Mutating a minibinder against bacteriophage Gp15

The target is the bacteriophage Gp15 protein from Bacillota.

Target sequence: MKKWSHLYDFKQNQSSKENFRWYDLYEDWDLIEASFAQQYGIRLRHEPYMPWSEFSALLTGLNHETPLGQIISIRSEDDKDMLKNFSAKEKKLRNEWRSKEAKRLIKDNPDIIESQLSGLQSALKAAYTN

Starting binder: MSQEELIRALIREVASEYLDDPEEVEEVVDAIVELLKERGLLTVREIKENLTMRLIREIAVGLMEKLDVDPEDRSAMYEIVVRAMEKLGEAA

Modelled complex:
Amino acid sequence: MKKWSHLYDFKQNQSSKENFRWYDLYEDWDLIEASFAQQYGIRLRHEPYMPWSEFSALLTGLNHETPLGQIISIRSEDDKDMLKNFSAKEKKLRNEWRSKEAKRLIKDNPDIIESQLSGLQSALKAAYTN
Amino acid sequence: MSQEELIRALIREVASEYLDDPEEVEEVVDAIVELLKERGLLTVREIKENLTMRLIREIAVGLMEKLDVDPEDRSAMYEIVVRAMEKLGEAA
């Protein structure tokens, strides 16, 4: 089974500017804290001396069952059979994230090619129909 | 090259990936350097020795406050800080 590569589809030497992200360290911080508590028993706000390298490694190790893993799964779902079974809330979460992220990519990358845009346009349409 | 010049150059390299306006890049560079100086972190070695999750969060939040960053841009500013601090630690 594929490990949650979307959680770490960010290569160390690649800018996130050009990549479609499935989570964000700032916006999703509460989910990250909850996920560390659930999976590792670590309360991040009580770890003032945790090295950044250790935090990064543990973040990479988060699984599907954590709050962050669940949100990533919702945001990244492309299987039409799975999408048919999404609740209204899940569809809203997915569409809002994808629309916001598509707008960021278009704004920051004006030379983005048309084939990449078709997926982004679908995300924007979904956002406006909900 | 002095430590401050090295630190500025590394931060600038990262910020330039996110910001096209050189004046905006320099505002970000200046703000991060000031936040580091306030904490007594004047060399890449000192930064590496103190490179914790808490430090990165404090610099990121401080940057957002200093530059009165709009909510829609806070995520990008946080990412700039993460990558800049990683690069500074790697340079030590």

All structures here are computer models, and every effect on binding is predicted from them rather than measured.

The first mutant, S75L, is predicted to weaken binding relative to its parent, the best design so far. In the binder's fifth helix, S75 hydrogen bonds to target D24. Leucine has no polar group to offer that carboxylate and lies against target R21 instead, in a shifted pose. The lost bond is a likely cost.

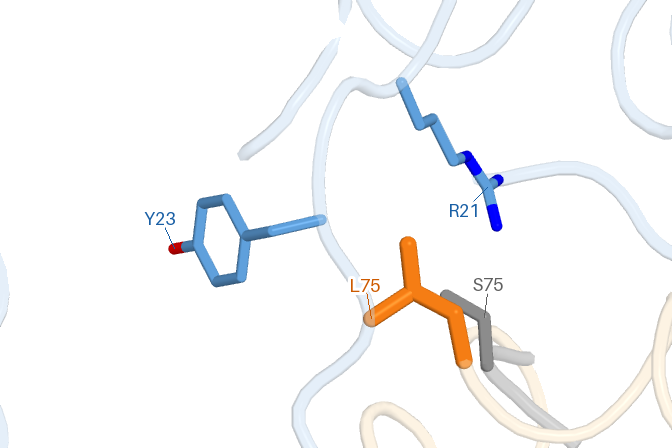
S75L near target R21 and Y23, with the old binder laid onto the new pose, the old side chain in gray, the new one in orange and target residues in blue. Each close-up shows one of several predicted models, with close polar atoms joined by dashes; the text goes by what most predictions agree on, which may be fewer bonds.

For I56W, the predicted effect is strongly negative. I56, in the binder's fourth helix, rests against target W52, whereas the mutant cannot be placed on the target reliably. Tryptophan may simply be too bulky for this spot.

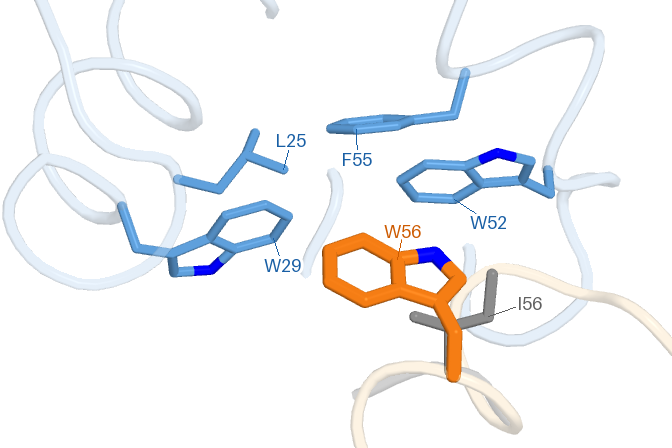
I56W with target L25, W29, W52 and F55.

E17G/L51M/R57M/E86S is computed to be unfavorable. The binder's loop residue 51 keeps its backbone hydrogen bond to target W52 and adds side-chain packing there. However, the pose shifts, M57 loses arginine's contact with target W29, and the short S86 gives up glutamate's hydrogen bond and packing with W52. Either loss could matter.

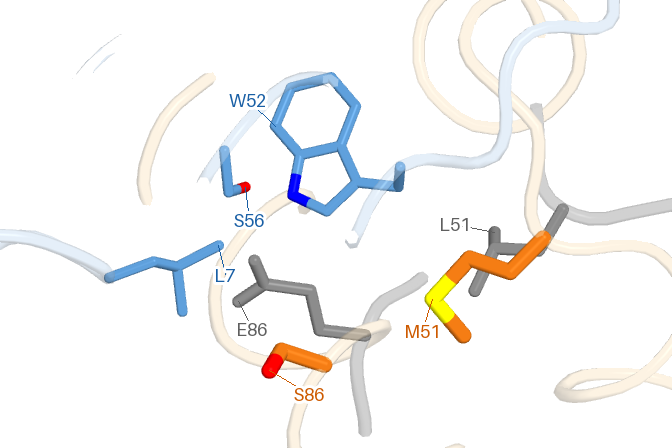
L51M and E86S with target L7, W52 and S56.

With Y18F/T52S/I56M/S75Q, predicted affinity falls sharply. Binder F18 gains contacts with target L7 and Y8 in a shifted pose, and M56 still meets target W52. Binder S52 bonds to the backbone of target P48 but loses threonine's packing on M50, while Q75 touches target R21 and D24 without serine's hydrogen bond. New contacts do not guarantee a better design.

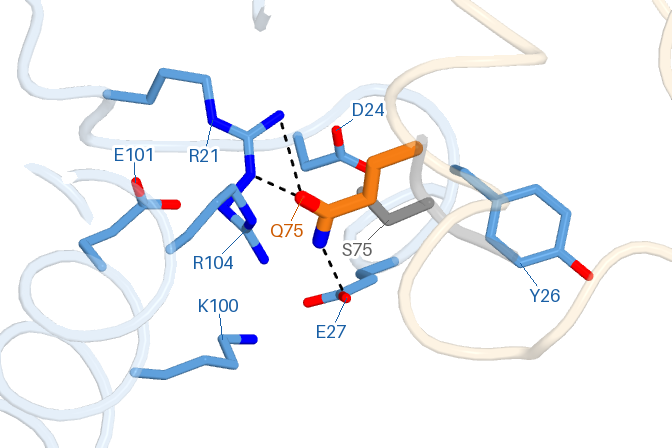
S75Q with nearby target residues including R21, D24, Y26 and E27.

E79N is predicted to be beneficial and becomes the parent. In the fifth helix, E79 forms a hydrogen bond to target S16 and a salt bridge with R21; asparagine exchanges these for a hydrogen bond to D24. A short, neutral amide plausibly suits that acidic neighbor better than another negative charge. Elsewhere, binder R54 gains hydrogen bonds to target P48 and Y49, and binder M53 takes over packing on target M50 from T52.

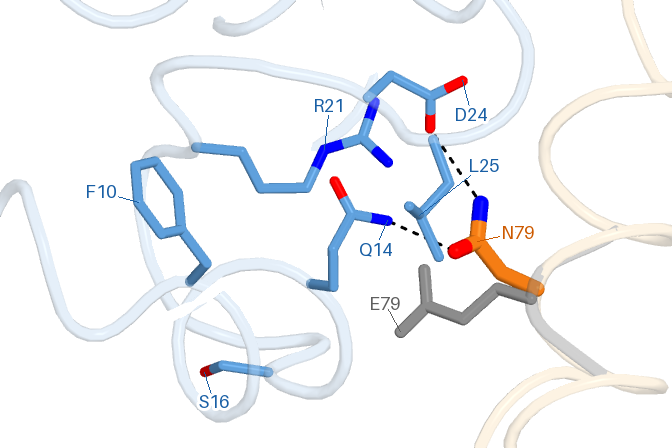
E79N with target residues including S16, R21 and D24.

L51A/R54M/R83G/E86T is predicted to be highly deleterious. The backbone bond from binder position 51 to target W52 survives, as it needs no particular side chain. But M54 loses arginine's hydrogen bonds to target P48 and Y49, G83 leaves target Q14 and S15, and T86 only grazes W52. The cost may be spread over these sites.

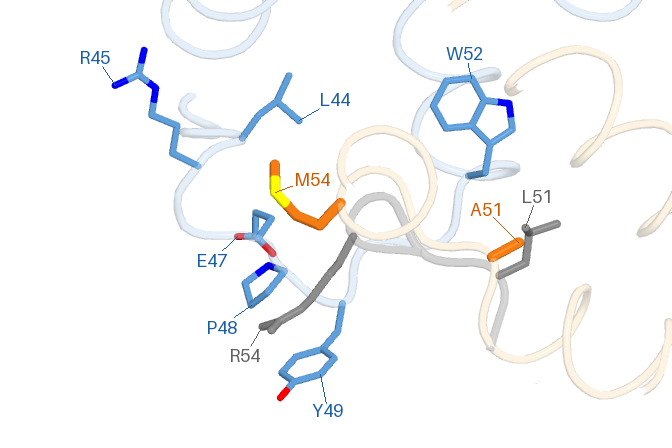
R54M and L51A with target residues including P48, Y49 and W52.

The predicted effect of L51P/R54K/R74I/R83A is also strongly negative. Binder P51 and I74 maintain the contacts with target W52 and Y26, respectively. K54 preserves the positive charge but retains only packing on target P48, and A83 loses hold of target Q14 and S15. The pose shifts, breaking the bond from binder N79 to target D24, so the damage appears to extend beyond the mutated sites.

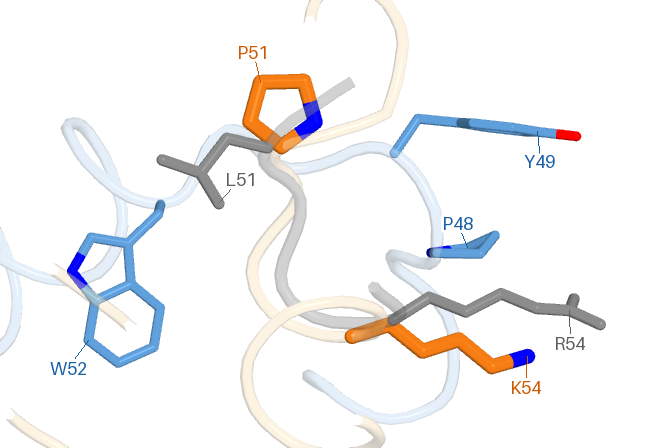
R54K and L51P with target P48, Y49 and W52.

T52N/R54V/S75I/V82F is computed to be very unfavorable. In the parent, binder T52 and R54 engage the target's P48–Y49 loop segment, S75 bonds to target D24, and V82 sits against target L25 and W52. The mutant yields no trustworthy complex, so lost polar bonds and crowding by phenylalanine remain conjectures.

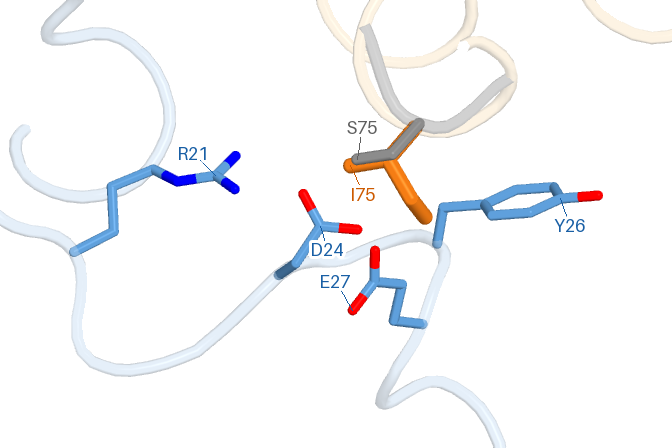
S75I laid onto the parent's pose, with target R21, D24, Y26 and E27.

Predicted affinity drops steeply for T52M/R54L/I56W/E90Y. These mutations alter the binder's contacts with target Y49, P48 and W52, along with a faint one to K11, and no convincing pose emerges. I56W is damaging alone in the starting design and may be enough to explain this.

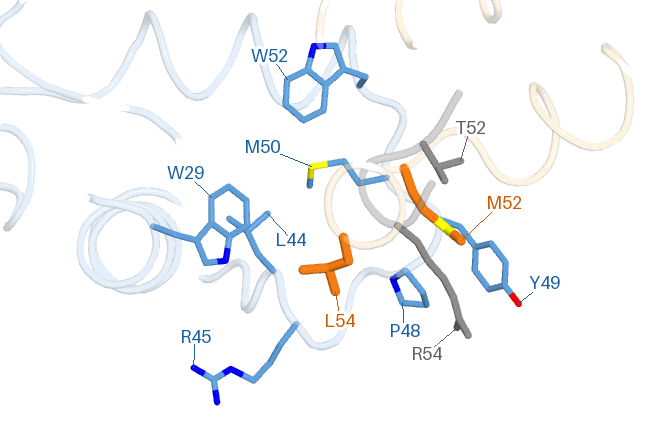
R54L and T52M with target residues including P48, Y49, M50 and W52.

I56F is predicted to weaken binding greatly. Phenylalanine packs against target W52 just as isoleucine does, so the contacts do not explain the drop. Taken with I56W, it suggests that this site needs a compact aliphatic shape and accommodates rings poorly.

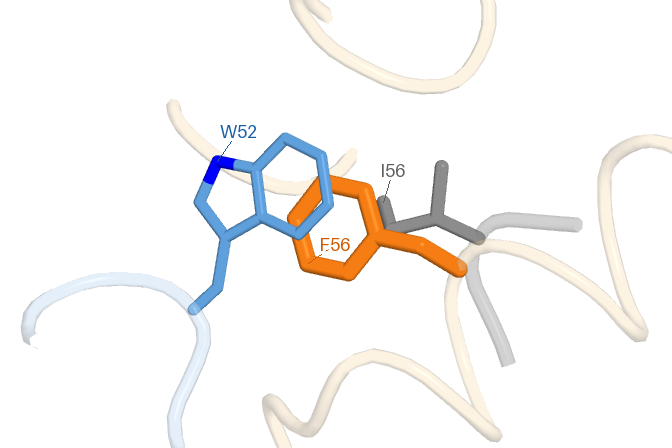
I56F beside target W52.

For S75N, the predicted effect is negative. Asparagine still touches target D24 but loses serine's hydrogen bond to it and the packing on target Y26. The pose shifts, and binder R54 loses its bonds to the target loop. Polarity alone seems insufficient here; serine's size and geometry probably matter too.

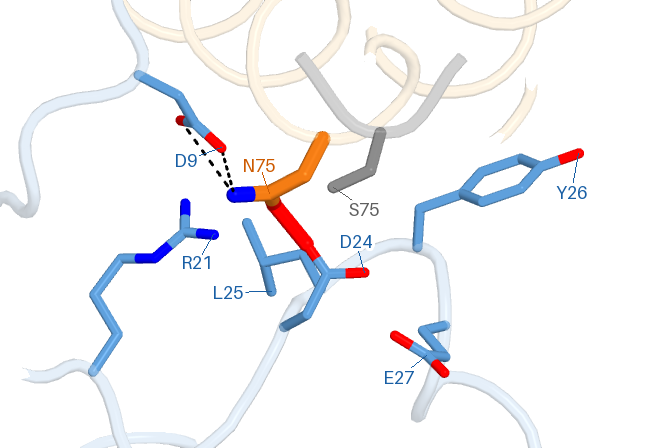
S75N with target residues including R21, D24 and Y26.

E17G/Y78F/E86R/E90D is predicted to be deleterious. Binder F78 preserves tyrosine's packing on target L25 and Y26, while R86 touches target W52 without glutamate's hydrogen bond. G17 loses a backbone-mediated bond to target K17, and D90 makes no lasting contact. The shifted pose adds contacts with target K2 and W4, which apparently do not make up for the losses.

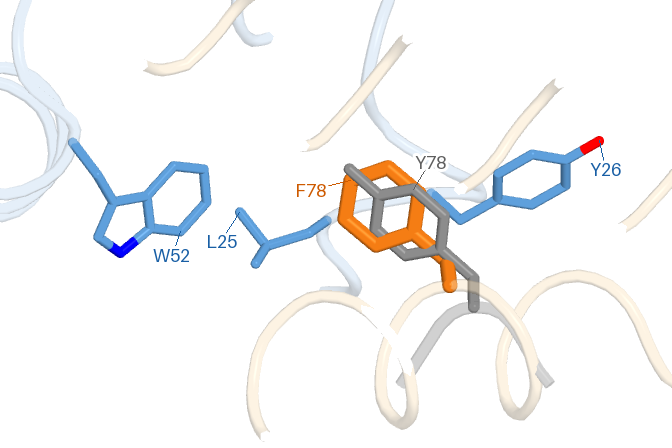
Y78F with target L25, Y26 and W52.

T52P/R54P/S75N/G89R causes a large fall in predicted affinity. The parent's contacts through positions 52, 54 and 75 cannot be followed because the mutant's placement is uncertain; G89 has no stable contact to lose. Prolines could distort the start of the fourth helix, and S75N is already unfavorable by itself in the predictions.

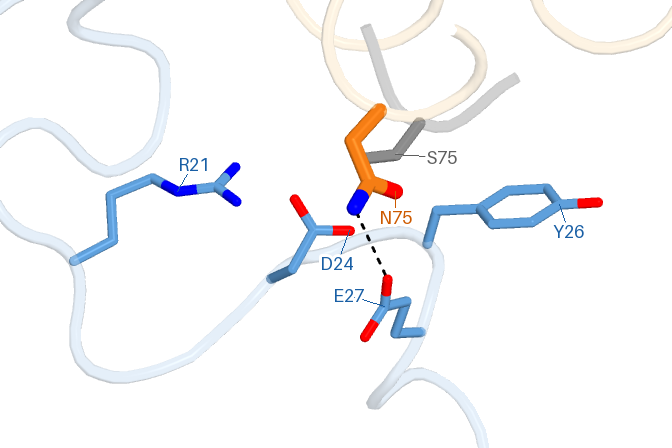
S75N with target R21, D24, Y26 and E27.

E17Y/Y18I/M53L/S75T is computed to be unfavorable. The parent's M53 reaches into a hydrophobic cluster of target W29, L44, M50, W52 and F55. The shorter, branched leucine misses W29 and L44, and binder T75 fails to bond to target D24 despite its hydroxyl. Binder Y17 adds packing on target K17, which I18 merely brushes. Either of the losses could account for the result.

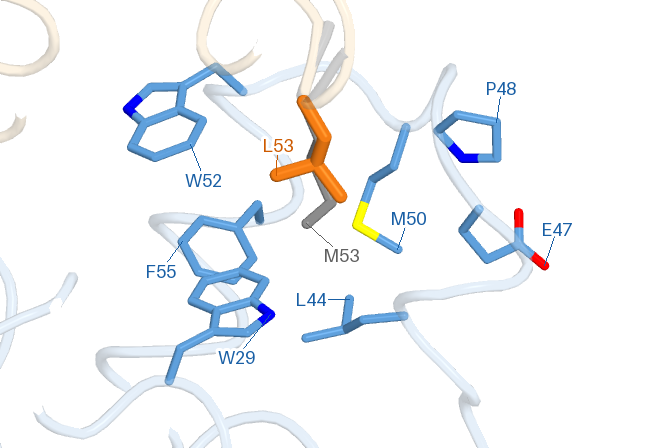
M53L with target residues including W29, L44, M50, W52 and F55.

T52D/R54F/N79Q/V82W is predicted to be severely deleterious. The binder adopts a different pose, with W82 against target W29, M50, W52 and F55, much of the patch that M53 occupies in the parent. Binder Q79 bonds to target D9 and F10 instead of D24, D52 moves to target P48, and F54 disengages. These contacts seem to belong to a poorer arrangement overall.

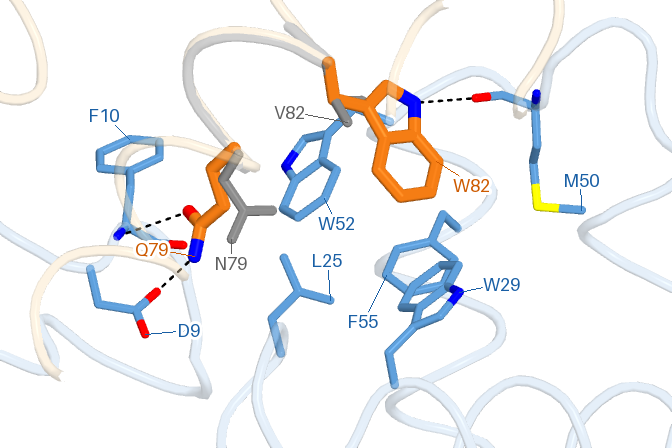
V82W and N79Q, with the old binder laid onto the new pose, among target residues including D9, F10, W29 and W52.

E90K is predicted to be neutral, and the parent stays. Near the binder's C terminus, E90 only skims target K11, and lysine makes no persistent contact. Tolerance of a charge reversal suggests that this position contributes little.

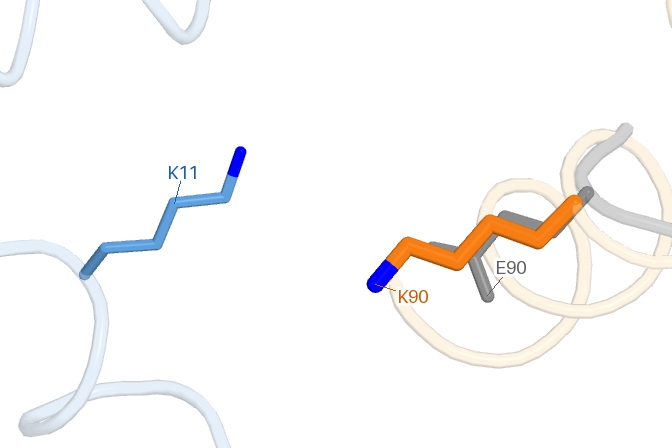
E90K near target K11.

With Y18F/M53S/R74K/Y78F, predicted affinity falls. Binder K74 and F78 keep their packing partners on the target, and position 18 remains marginal. S53 retains the backbone bond to target M50 but packs only on W52. Vacating most of the hydrophobic cluster is the likeliest cause, although it is not tested alone.

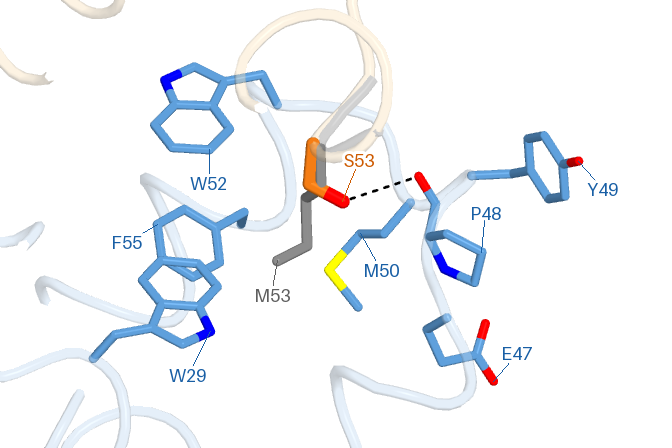
M53S with target residues including W29, M50, W52 and F55.

E17K/D20E/M64H/R74M leaves predicted affinity essentially unchanged and is not carried forward. In a shifted pose, binder K17 and E20 make little or no contact, and H64 loses methionine's packing on target Y26. M74 still lies against that ring, suggesting that the long hydrocarbon portion of R74 matters more than its charge.

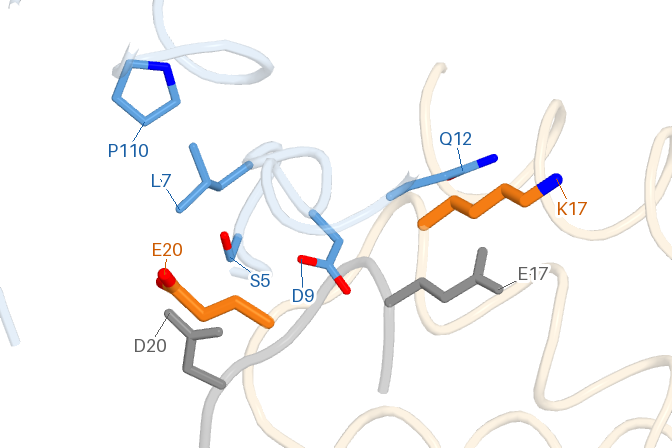
E17K and D20E with target residues including S5, L7, D9 and P110.

R54N/V61Y/M64F/I80L is predicted to strengthen binding and is carried forward. In the fourth helix, Y61 reaches target Y26, with which valine has no steady contact, and F64 packs there in place of methionine. Binder N54 keeps only the packing on target P48, and L80 stays off the interface. The pose shifts, bringing binder R57 against target W29. Aromatic packing around Y26 is a plausible source of the gain, but no mutation is isolated.

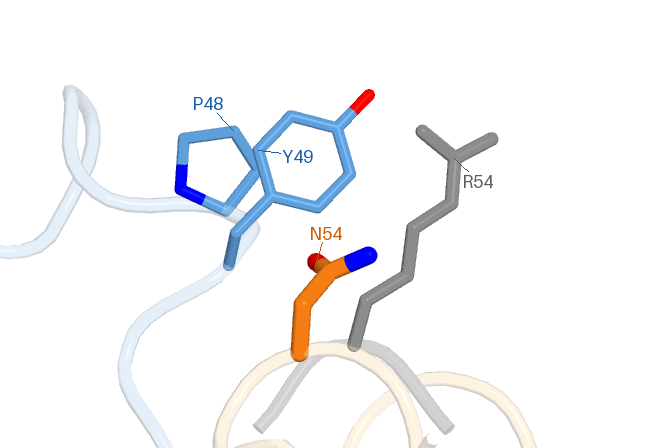
R54N with target P48 and Y49.

This mutant is the best design overall. It carries R54N/V61Y/M64F/E79N/I80L, has a confidently modelled interface, and is predicted to bind far better than the starting binder.

Final binder: MSQEELIRALIREVASEYLDDPEEVEEVVDAIVELLKERGLLTVREIKENLTMNLIREIAYGLFEKLDVDPEDRSAMYNLVVRAMEKLGEAA

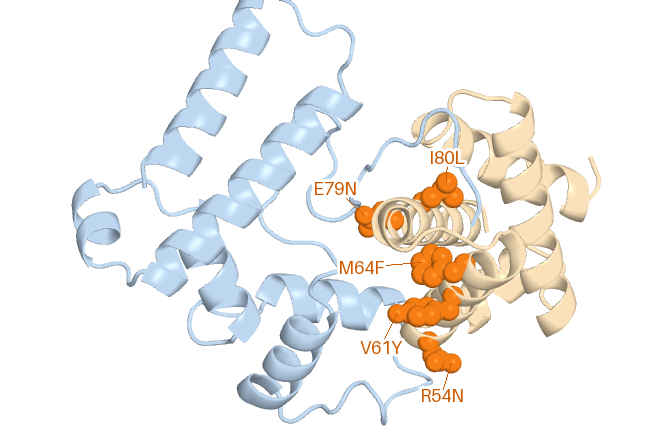
The final complex, with the target in pale blue, the binder in pale orange and side chains that differ from the start as orange spheres.

The predictions favor a binder that fits closely around target W52 and its hydrophobic neighbors W29, L44 and F55. That means a long, flexible methionine at binder position 53 and a compact isoleucine at 56. The best design also keeps a small valine at 82, a hydrogen-bonding glutamate at 86, and backbone bonds from positions 51 and 53 to target W52 and M50.

At target D24, the predictions favor small, neutral hydrogen-bonding partners: serine at binder position 75 and asparagine at 79. Nearby, target Y26 accepts rings at binder positions 61, 64 and 78, along with a long side chain at 74. The final model also has binder L19, V28, L67 and M77 against target W4, though these positions are untested.

The clearest things to avoid are aromatic residues at binder position 56 and replacements for S75 that lose its hydrogen bond. Shortening M53, enlarging V82 and placing prolines at the start of the fourth helix all accompany predicted losses, though only in combination with other mutations. The hydrogen bonds of binder R54 appear dispensable in the final design, and the charge at position 90 makes little predicted difference.